# Reshaping a nanobody's interface with BetI

The target was BetI, an HTH-type transcriptional regulator from Actinomycetes: MSTSNRYDGPVPEQRYHHGDLRRTLLEAARSSIEVDGVDALSLRQLARDAGVSHAAPGRHFRDKQALLDALAEDGFHRLTAALDEVTRGEVATSEEVRRRFDELAGGYVAFALAQPTLLTLMFGLKHAPDARAELIAAGHASMEVTMRVVDAAQRIGAIGPGDPQRIALTAFATFHGVATLASGGLLDGVPASDLVETASEIFWHGLQPTSP

The starting binder was a nanobody (VHH) of 126 residues: QVQLVESGGGLVQAGGSLRLSCAASGLTRLIIVMAWFRRAPGKEREFVAAIEWFFEDTYYADSVKGRFTISRDHAKNTVSLQMNSLRPEDTAVYYCAALVDREILELKALEVYNYWGQGTRVTVSA

A model of the two together, with the target as the first chain:
């Protein structure tokens, strides 16, 4: 199966709120790239679909690239918010830490499966030579959620010592790989949730403290 | 796997309101979309509303726009359908559906959803 998502659903119902055209255009753009791809995205068409003049989007986005940059940044903000939601609260036991780890892993893969084109755009633009500082910062904020969970787990002794950034990046590499293979139809019929379970178990075992 | 259990159906007068709820249990961490479909007497199952689990974007059939609101509670793994300004033509069995483990394709199509509840009956009297 192609990694392109043939999402033939309607655009989000919130086409325009009082005075929030920017949000409306971003929501429509996100839906448009999943249905028709990045190349087909058009500020003029989005304005027409939103029922505003062709000139109105120019107040928020100078050109298509500015829209794509904002879309990628918004994608990271939404990813961060969702990961924060599933990791909210203090942990006191190894079992609570394991649940947090599983929720982060599943949450990331679920995000990637819901918005595969957006995800590709987010990381593509973040790593471009001319990436905007705001986009780079948004991407780092997403990783910081995972790093905070690792830090908390280490403080209570639920997992062993190590560089939280390297641990978080390794988890990302693992679950991004799961998501990418799932989107590409490359799991040979294995459900993505089964692979997430297996990867989480292996990763968790590797994070355990060395026996005293 | 995933189990879906609907609740909140019943009998209501035209113009009234009902709130349906659907609880998901089992291996729920890769729920991508939750949706409501309905089957009216003598008709085929039709799309009502959907919500992207992670992003919370919502989608509605034209016949229910402005009257129905889908929402989710991530912590409880539940999706709800608030149905206002009910009409006799809203009478149907309402089914909760989930897309799990897969990319979103056509979210209004029955075939996209791989888990279904047993349904809850809503009757709207004239």

The site was mostly helical. At its centre, target Gly106, Gly107, Ala110, Phe111, Leu113 and Ala114 formed a largely nonpolar surface. Around it lay charged target residues, including Arg30, Arg78, Glu85, Asp102 and Glu103, and the stretch from Pro191 to Ser193.

All structures and changes in binding described here were predicted by a computational model, and none was observed experimentally. Each mutant was built on and compared with the template, meaning the best design up to that point. Numbering is sequential along each chain and follows no antibody scheme.

## Nonpolar side chains of CDR1 and CDR3

The first mutant carried p.Ile32Leu in CDR1, where isoleucine had rested against target Ala110, Leu113 and Ala114. It was predicted to bind worse, and the starting design remained the template. The mutant could not be placed reliably on the target, so its contacts were unknown. Since the two side chains are the same size, the position of the branch may have mattered.

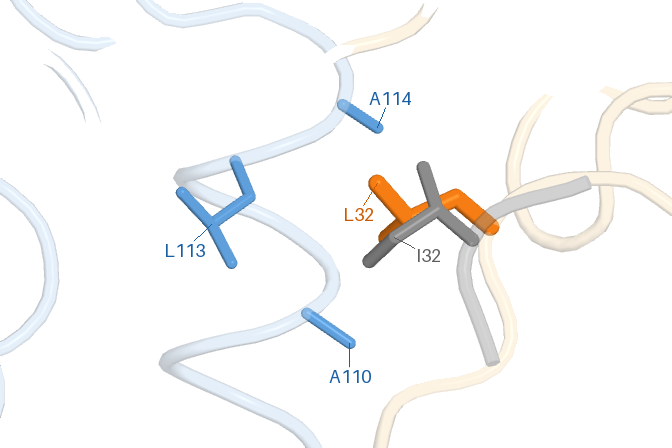
The p.Ile32Leu substitution, with the old side chain in gray, the new one in orange, and target Ala110, Leu113 and Ala114 in blue. Each close-up shows one of several predicted models, with close polar atoms joined by dashes; the text follows the consensus of the predictions, so the two can differ.

In CDR3, p.Ile104Phe replaced a side chain that lay against target Ala114. The substitution was predicted to be harmful and was dropped. No trustworthy bound arrangement emerged, leaving it a guess that the rigid ring was too bulky.

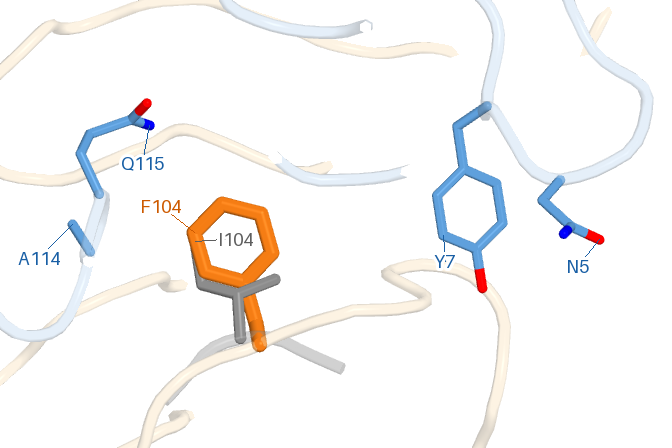
The p.Ile104Phe substitution with target Asn5, Tyr7, Ala114 and Gln115.

Back in CDR1, p.Ile32Phe put an aromatic ring where isoleucine met target Ala110, Leu113 and Ala114. This was predicted to weaken binding, so isoleucine stayed. The complex was again uncertain, but together with the leucine result it suggested that hydrophobicity alone was not enough here.

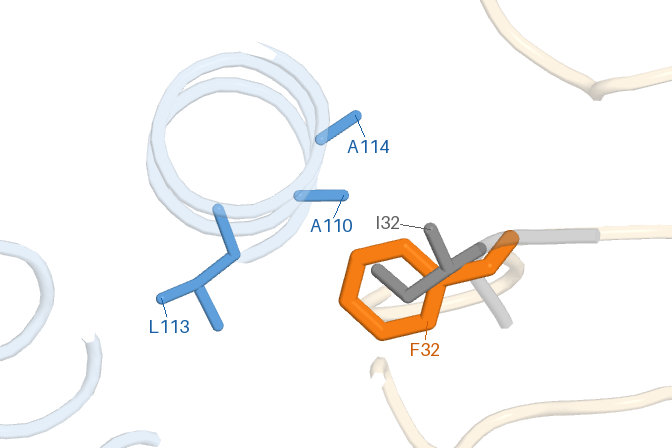
The p.Ile32Phe substitution with target Ala110, Leu113 and Ala114.

The p.Leu107Gln substitution made a CDR3 position polar where leucine had no lasting contact with the target. The mutant was expected to be a weaker binder and was set aside. It gave no dependable complex, and the contacts did not explain the result. Leucine may have helped to shape the loop.

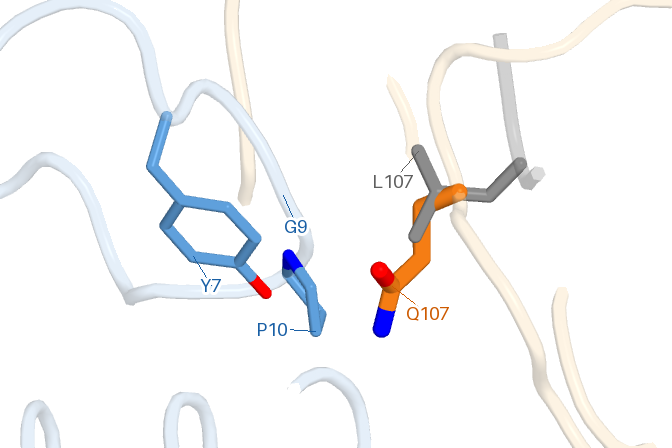
The p.Leu107Gln substitution with target Tyr7, Gly9 and Pro10.

## CDR2, between the central helix and target Arg30

Next, p.Trp53Arg exchanged a CDR2 tryptophan that made no consistent target contact. It was predicted to strengthen binding greatly, and the mutant became the template. The arginine only grazed target Gly107 and Ala110, but contacts shifted elsewhere. Binder Arg29 gained a hydrogen bond to the backbone of target Asp102 and contact with target Glu103. Binder Leu30 traded target Ala110 and Ala192 for Val196, while binder Glu52 lost its hydrogen bond to target Gln115. Replacing a large, rigid ring with a flexible chain perhaps let the neighbouring loops settle better.

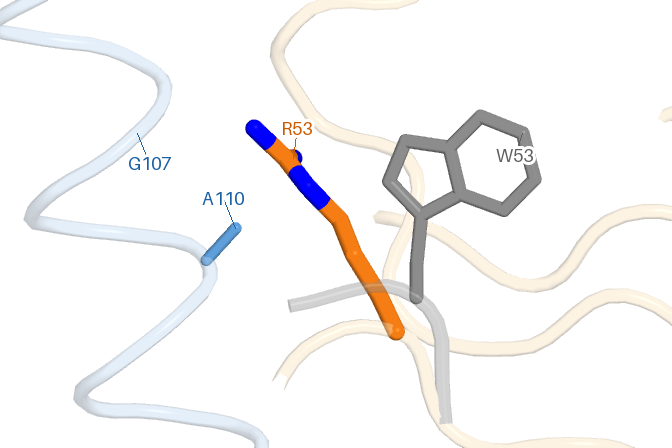
The p.Trp53Arg substitution with target Gly107 and Ala110.

Further along CDR2, p.Asp57Leu replaced an aspartate that touched target Pro12 and formed a salt bridge with target Arg30. This mutant was predicted to bind far worse and was discarded. Leucine leaned on target Glu27 instead, and CDR3 lost hydrogen bonds to target Ser183 and the Ala192 backbone. The likeliest cause was the missing salt bridge, since leucine offers arginine no opposite charge.

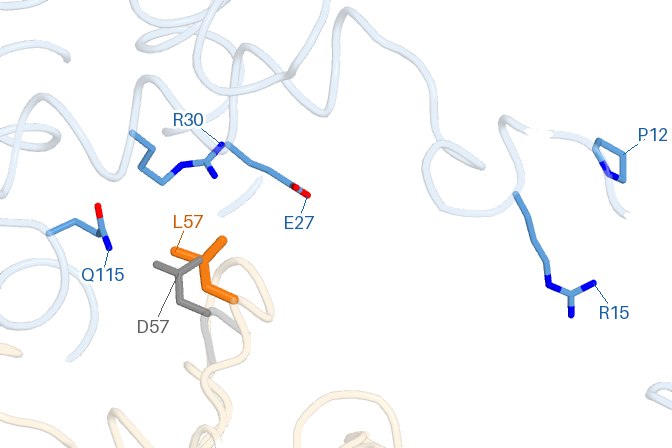
The p.Asp57Leu substitution with target Pro12, Arg15, Glu27, Arg30 and Gln115.

## CDR1 and CDR3 along the central helix

The p.Arg29Lys substitution altered a CDR1 arginine that touched target Asp102, Glu103 and Gly106 and hydrogen-bonded to the Asp102 backbone. It was predicted to be harmless but offered no gain, so the template stood. Lysine kept only the contact with target Glu103, which implied that arginine's other interactions brought little net benefit.

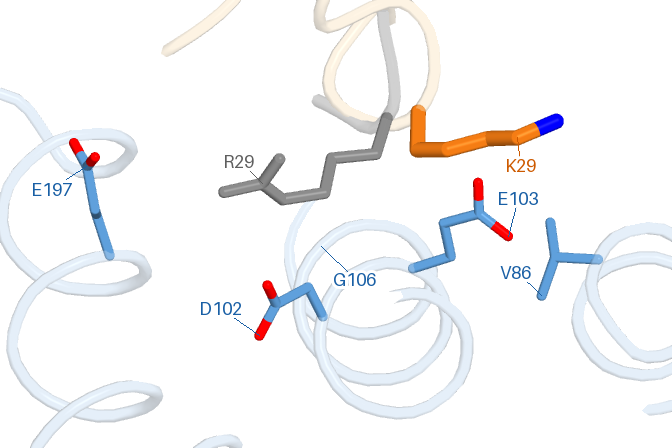
The p.Arg29Lys substitution with target residues including Asp102, Glu103 and Gly106.

A double mutant combined p.Thr58Lys in CDR2 with p.Glu103Leu in CDR3. Binder Thr58 had shared a backbone-to-backbone hydrogen bond with target Glu13. Binder Glu103 had lain against target Leu113, Pro116 and Ser183, hydrogen-bonding to the serine. Predicted binding was about the same, and neither substitution was kept. Lysine preserved the backbone bond, which needs no particular side chain, and leucine touched the same residues as glutamate had. The hydrogen bond to target Ser183 therefore seemed dispensable.

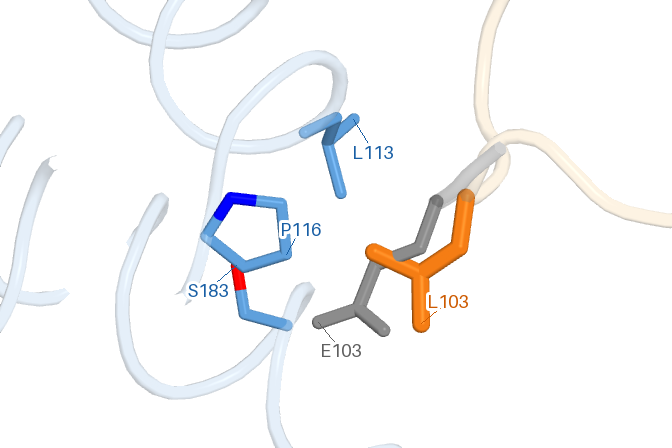
The binder's p.Glu103Leu substitution with target Leu113, Pro116 and Ser183.

Another pair, p.Arg102Gly and p.Glu103Asp, shortened adjacent CDR3 residues. The arginine had brushed target Leu113, while the glutamate had met Leu113, Pro116 and Ser183. The pair was predicted to be neutral and was not carried forward. Neither new residue held a steady target contact, the nanobody shifted, and its framework His74 gained a hydrogen bond to target Glu85. Either the lost contacts mattered little or the shift made up for them.

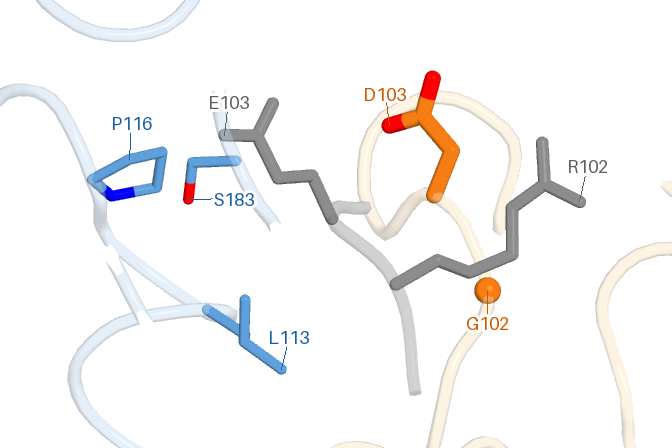
The binder's p.Arg102Gly and p.Glu103Asp substitutions with target Leu113, Pro116 and Ser183.

With p.Arg29Ser, a small polar residue replaced the CDR1 arginine that reached across target Asp102, Glu103 and Gly106. The substitution was predicted to be helpful and entered the template. Serine sat against target Glu103 and hydrogen-bonded to its backbone. Binder Leu27 also reached that glutamate and binder His74 bonded to target Glu85, although binder Leu30 lost target Val196. A short hydroxyl side chain probably let CDR1 fit the helix in a way that neither arginine nor lysine allowed, despite their favourable charge.

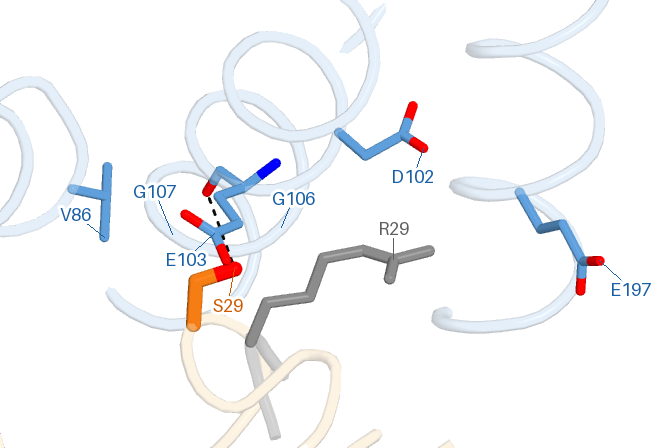
The p.Arg29Ser substitution with target residues including Asp102, Glu103, Gly106 and Gly107.

The next mutant brought two aromatic rings into CDR1 through p.Ser29Phe and p.Ile32Trp. Serine had bonded to the backbone of target Glu103, and isoleucine had covered target Ala110, Leu113 and Ala114. The mutant was expected to be a much weaker binder and was rejected. Phenylalanine touched target Asp102, Glu103 and Gly106 without the hydrogen bond, and tryptophan kept isoleucine's partners. However, binder Leu27 and Leu30 parted from target Glu103 and Gly106, respectively. The added bulk may have propped the loop away from the helix, though neither substitution could be blamed individually.

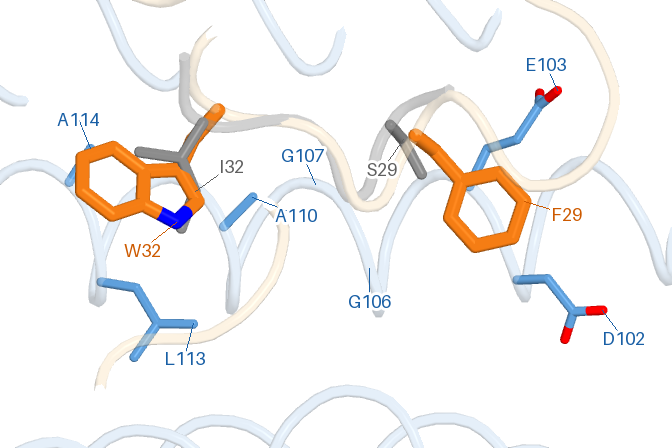
The p.Ser29Phe and p.Ile32Trp substitutions with target residues including Glu103, Gly106, Ala110, Leu113 and Ala114.

## The aromatic site of CDR2 and the CDR3 contacts

The substitutions p.Phe55Tyr and p.Glu103Thr came together. In CDR2, Phe55 had nestled among target Arg30, Arg78, Phe111, Gln115 and Leu118, with its backbone bonded to target Arg15. Binder Glu103 still met target Leu113, Pro116 and Ser183. The mutant was predicted to bind better and became the template.

Tyrosine retained contact with target Arg30, Arg78 and Leu118, and threonine hydrogen-bonded to the backbone of target Ala114. Binder Ser29 gained hydrogen bonds to target Glu103 and Gly107. Meanwhile, binder Tyr59 left target Pro10 and Val11, and binder Asp101 lost its bond to the backbone of target Ala192. Better hydrogen bonding along the central helix plausibly outweighed the losses, but the credit belonged to the pair.

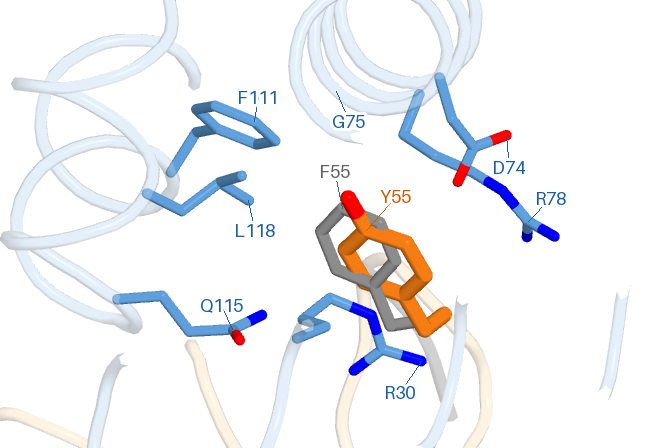
The p.Phe55Tyr substitution with target residues including Arg30, Arg78, Phe111 and Leu118.

The same positions changed again with p.Tyr55Phe and p.Thr103Ser, affecting the ring beside target Arg30, Arg78 and Leu118 and the threonine bonded to target Ala114. The pair was predicted to be harmless, and the template kept tyrosine and threonine. Phenylalanine additionally touched target Asp74, Gly75 and Phe111. The new serine rested on target Pro116 without the Ala114 bond, and binder Ser29 lost some of its bonding to target Glu103. Broader packing may have offset the lost hydrogen bonds, and the tyrosine hydroxyl did not appear essential.

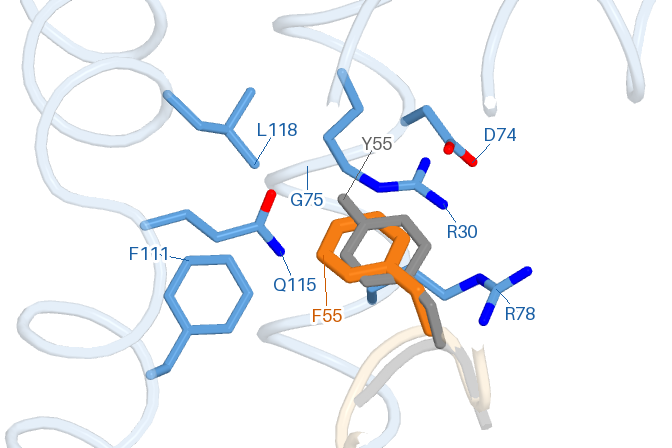
The p.Tyr55Phe substitution with target residues including Arg30, Asp74, Gly75, Arg78 and Phe111.

Within CDR3, p.Asp101Gln was paired with p.Lys108Ala. The aspartate had fitted against target Pro191, Ala192 and Ser193, hydrogen-bonding to both the backbone and the side chain of that serine. The lysine had no stable target partner. Together they were predicted to weaken binding sharply, and both substitutions were dropped. Glutamine merely skimmed target Leu113 and Ala192, alanine touched target Pro10, and binder Gln1 lost its hydrogen bond to target Glu197. New contacts from binder Tyr55 and Tyr59 did not compensate. Losing the bonds to target Ser193 was a likely cause, although an effect of removing the lysine could not be excluded.

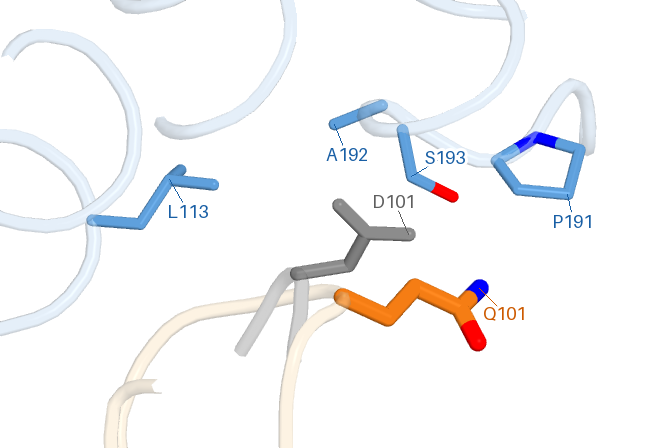
The p.Asp101Gln substitution with target Leu113, Pro191, Ala192 and Ser193.

Another CDR3 mutant carried p.Asp101Gly and p.Ile104Asp. It replaced the aspartate bonded to target Ser193, along with an isoleucine that touched target Ala114 and Gln115 and shared a backbone hydrogen bond with Ala114. The combination was predicted to be harmful, leaving the template unchanged. Glycine made only faint contact with target Leu113, as did the new aspartate with target Arg6, and binder Leu105 lost target Glu34. CDR3 had apparently given up both a polar anchor and a nonpolar one, and their separate costs were unknown.

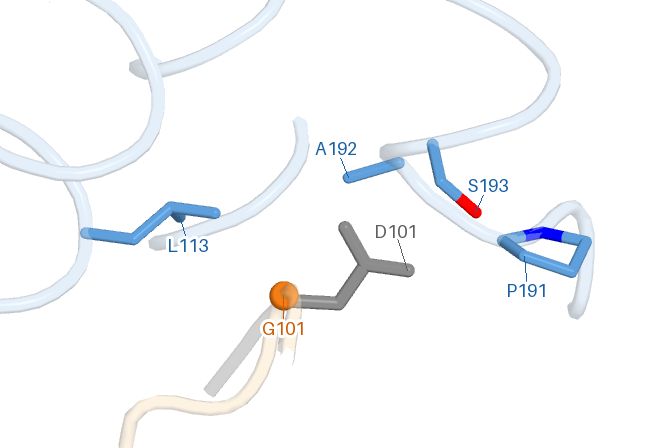
The p.Asp101Gly substitution with target Leu113, Pro191, Ala192 and Ser193.

The p.Tyr55Trp substitution enlarged the CDR2 ring lying against target Arg30, Arg78 and Leu118. The mutant was predicted to bind about equally well, so tyrosine stayed. Tryptophan kept those partners, added target Gly75 and Phe111, and hydrogen-bonded to target Asp74. The site seemed roomy enough for any of the aromatic residues tried, although the extra contacts brought no predicted advantage.

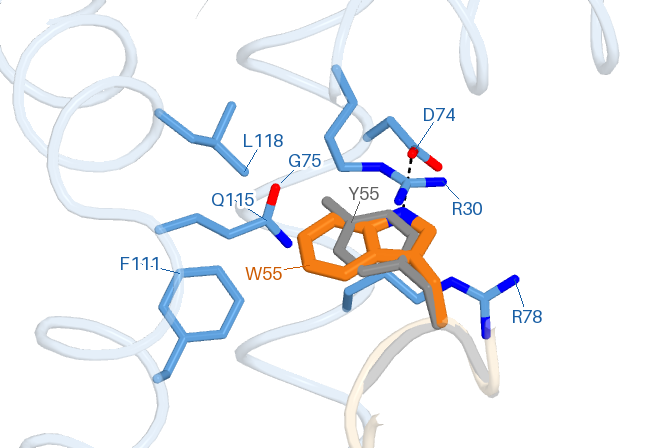
The p.Tyr55Trp substitution with target residues including Arg30, Asp74, Arg78, Phe111 and Leu118.

## CDR1 between target Gly106 and Ser193

In CDR1, p.Leu30Val trimmed a side chain that touched target Gly106 and Ser193. It was predicted to make little difference and was not adopted. Valine reached both residues, while binder Gln1 bonded to target Glu197 through its backbone instead of its side chain. A smaller aliphatic residue appeared sufficient here.

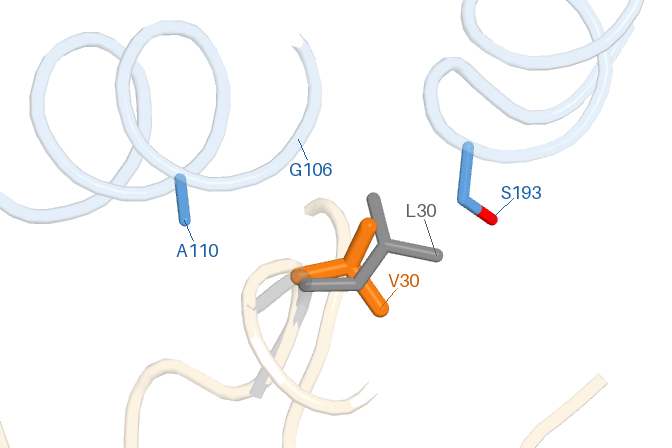
The p.Leu30Val substitution with target Gly106, Ala110 and Ser193.

## The whole interface

The best design of the series carried p.Arg29Ser, p.Trp53Arg, p.Phe55Tyr and p.Glu103Thr. Its interface was modelled with confidence, and it was predicted to bind far better than the starting nanobody.

Its sequence was: QVQLVESGGGLVQAGGSLRLSCAASGLTSLIIVMAWFRRAPGKEREFVAAIERFYEDTYYADSVKGRFTISRDHAKNTVSLQMNSLRPEDTAVYYCAALVDRTILELKALEVYNYWGQGTRVTVSA

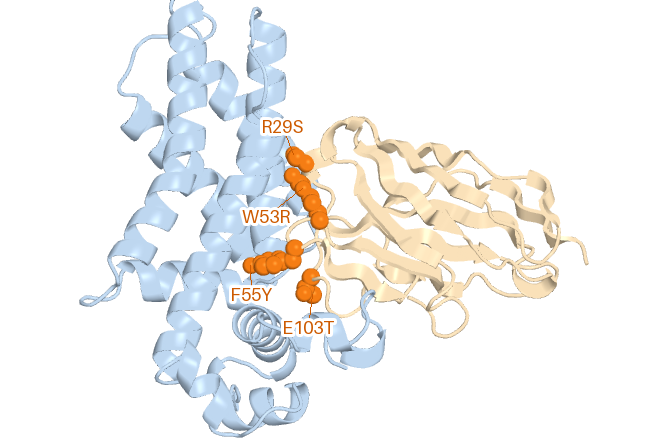
The final complex, with the target in pale blue, the binder in pale orange, and side chains that differ from the start as orange spheres.

Against BetI's central helix, the predictions favoured a close fit over added bulk. In the binder, that meant a small hydrogen-bonding serine at position 29, leucine or valine at 30, and isoleucine at 32 and 104. Arginine in place of tryptophan at 53 gave the largest predicted gain, apparently by an indirect route.

Around that centre, the predictions favoured binder Asp57 paired with target Arg30 and, on the evidence of double mutants, binder Asp101 hydrogen-bonded to target Ser193. Binder position 55 accepted phenylalanine, tyrosine or tryptophan beside target Arg30 and Arg78. Binder position 103 was also tolerant, with threonine in the best design.

The binder changes predicted to be worth avoiding were aromatic rings at 32 or 104, leucine at 32, glutamine at 107, bulky residues at 29 and 32 together, and substitutions that gave up the polar contacts of Asp57 or Asp101.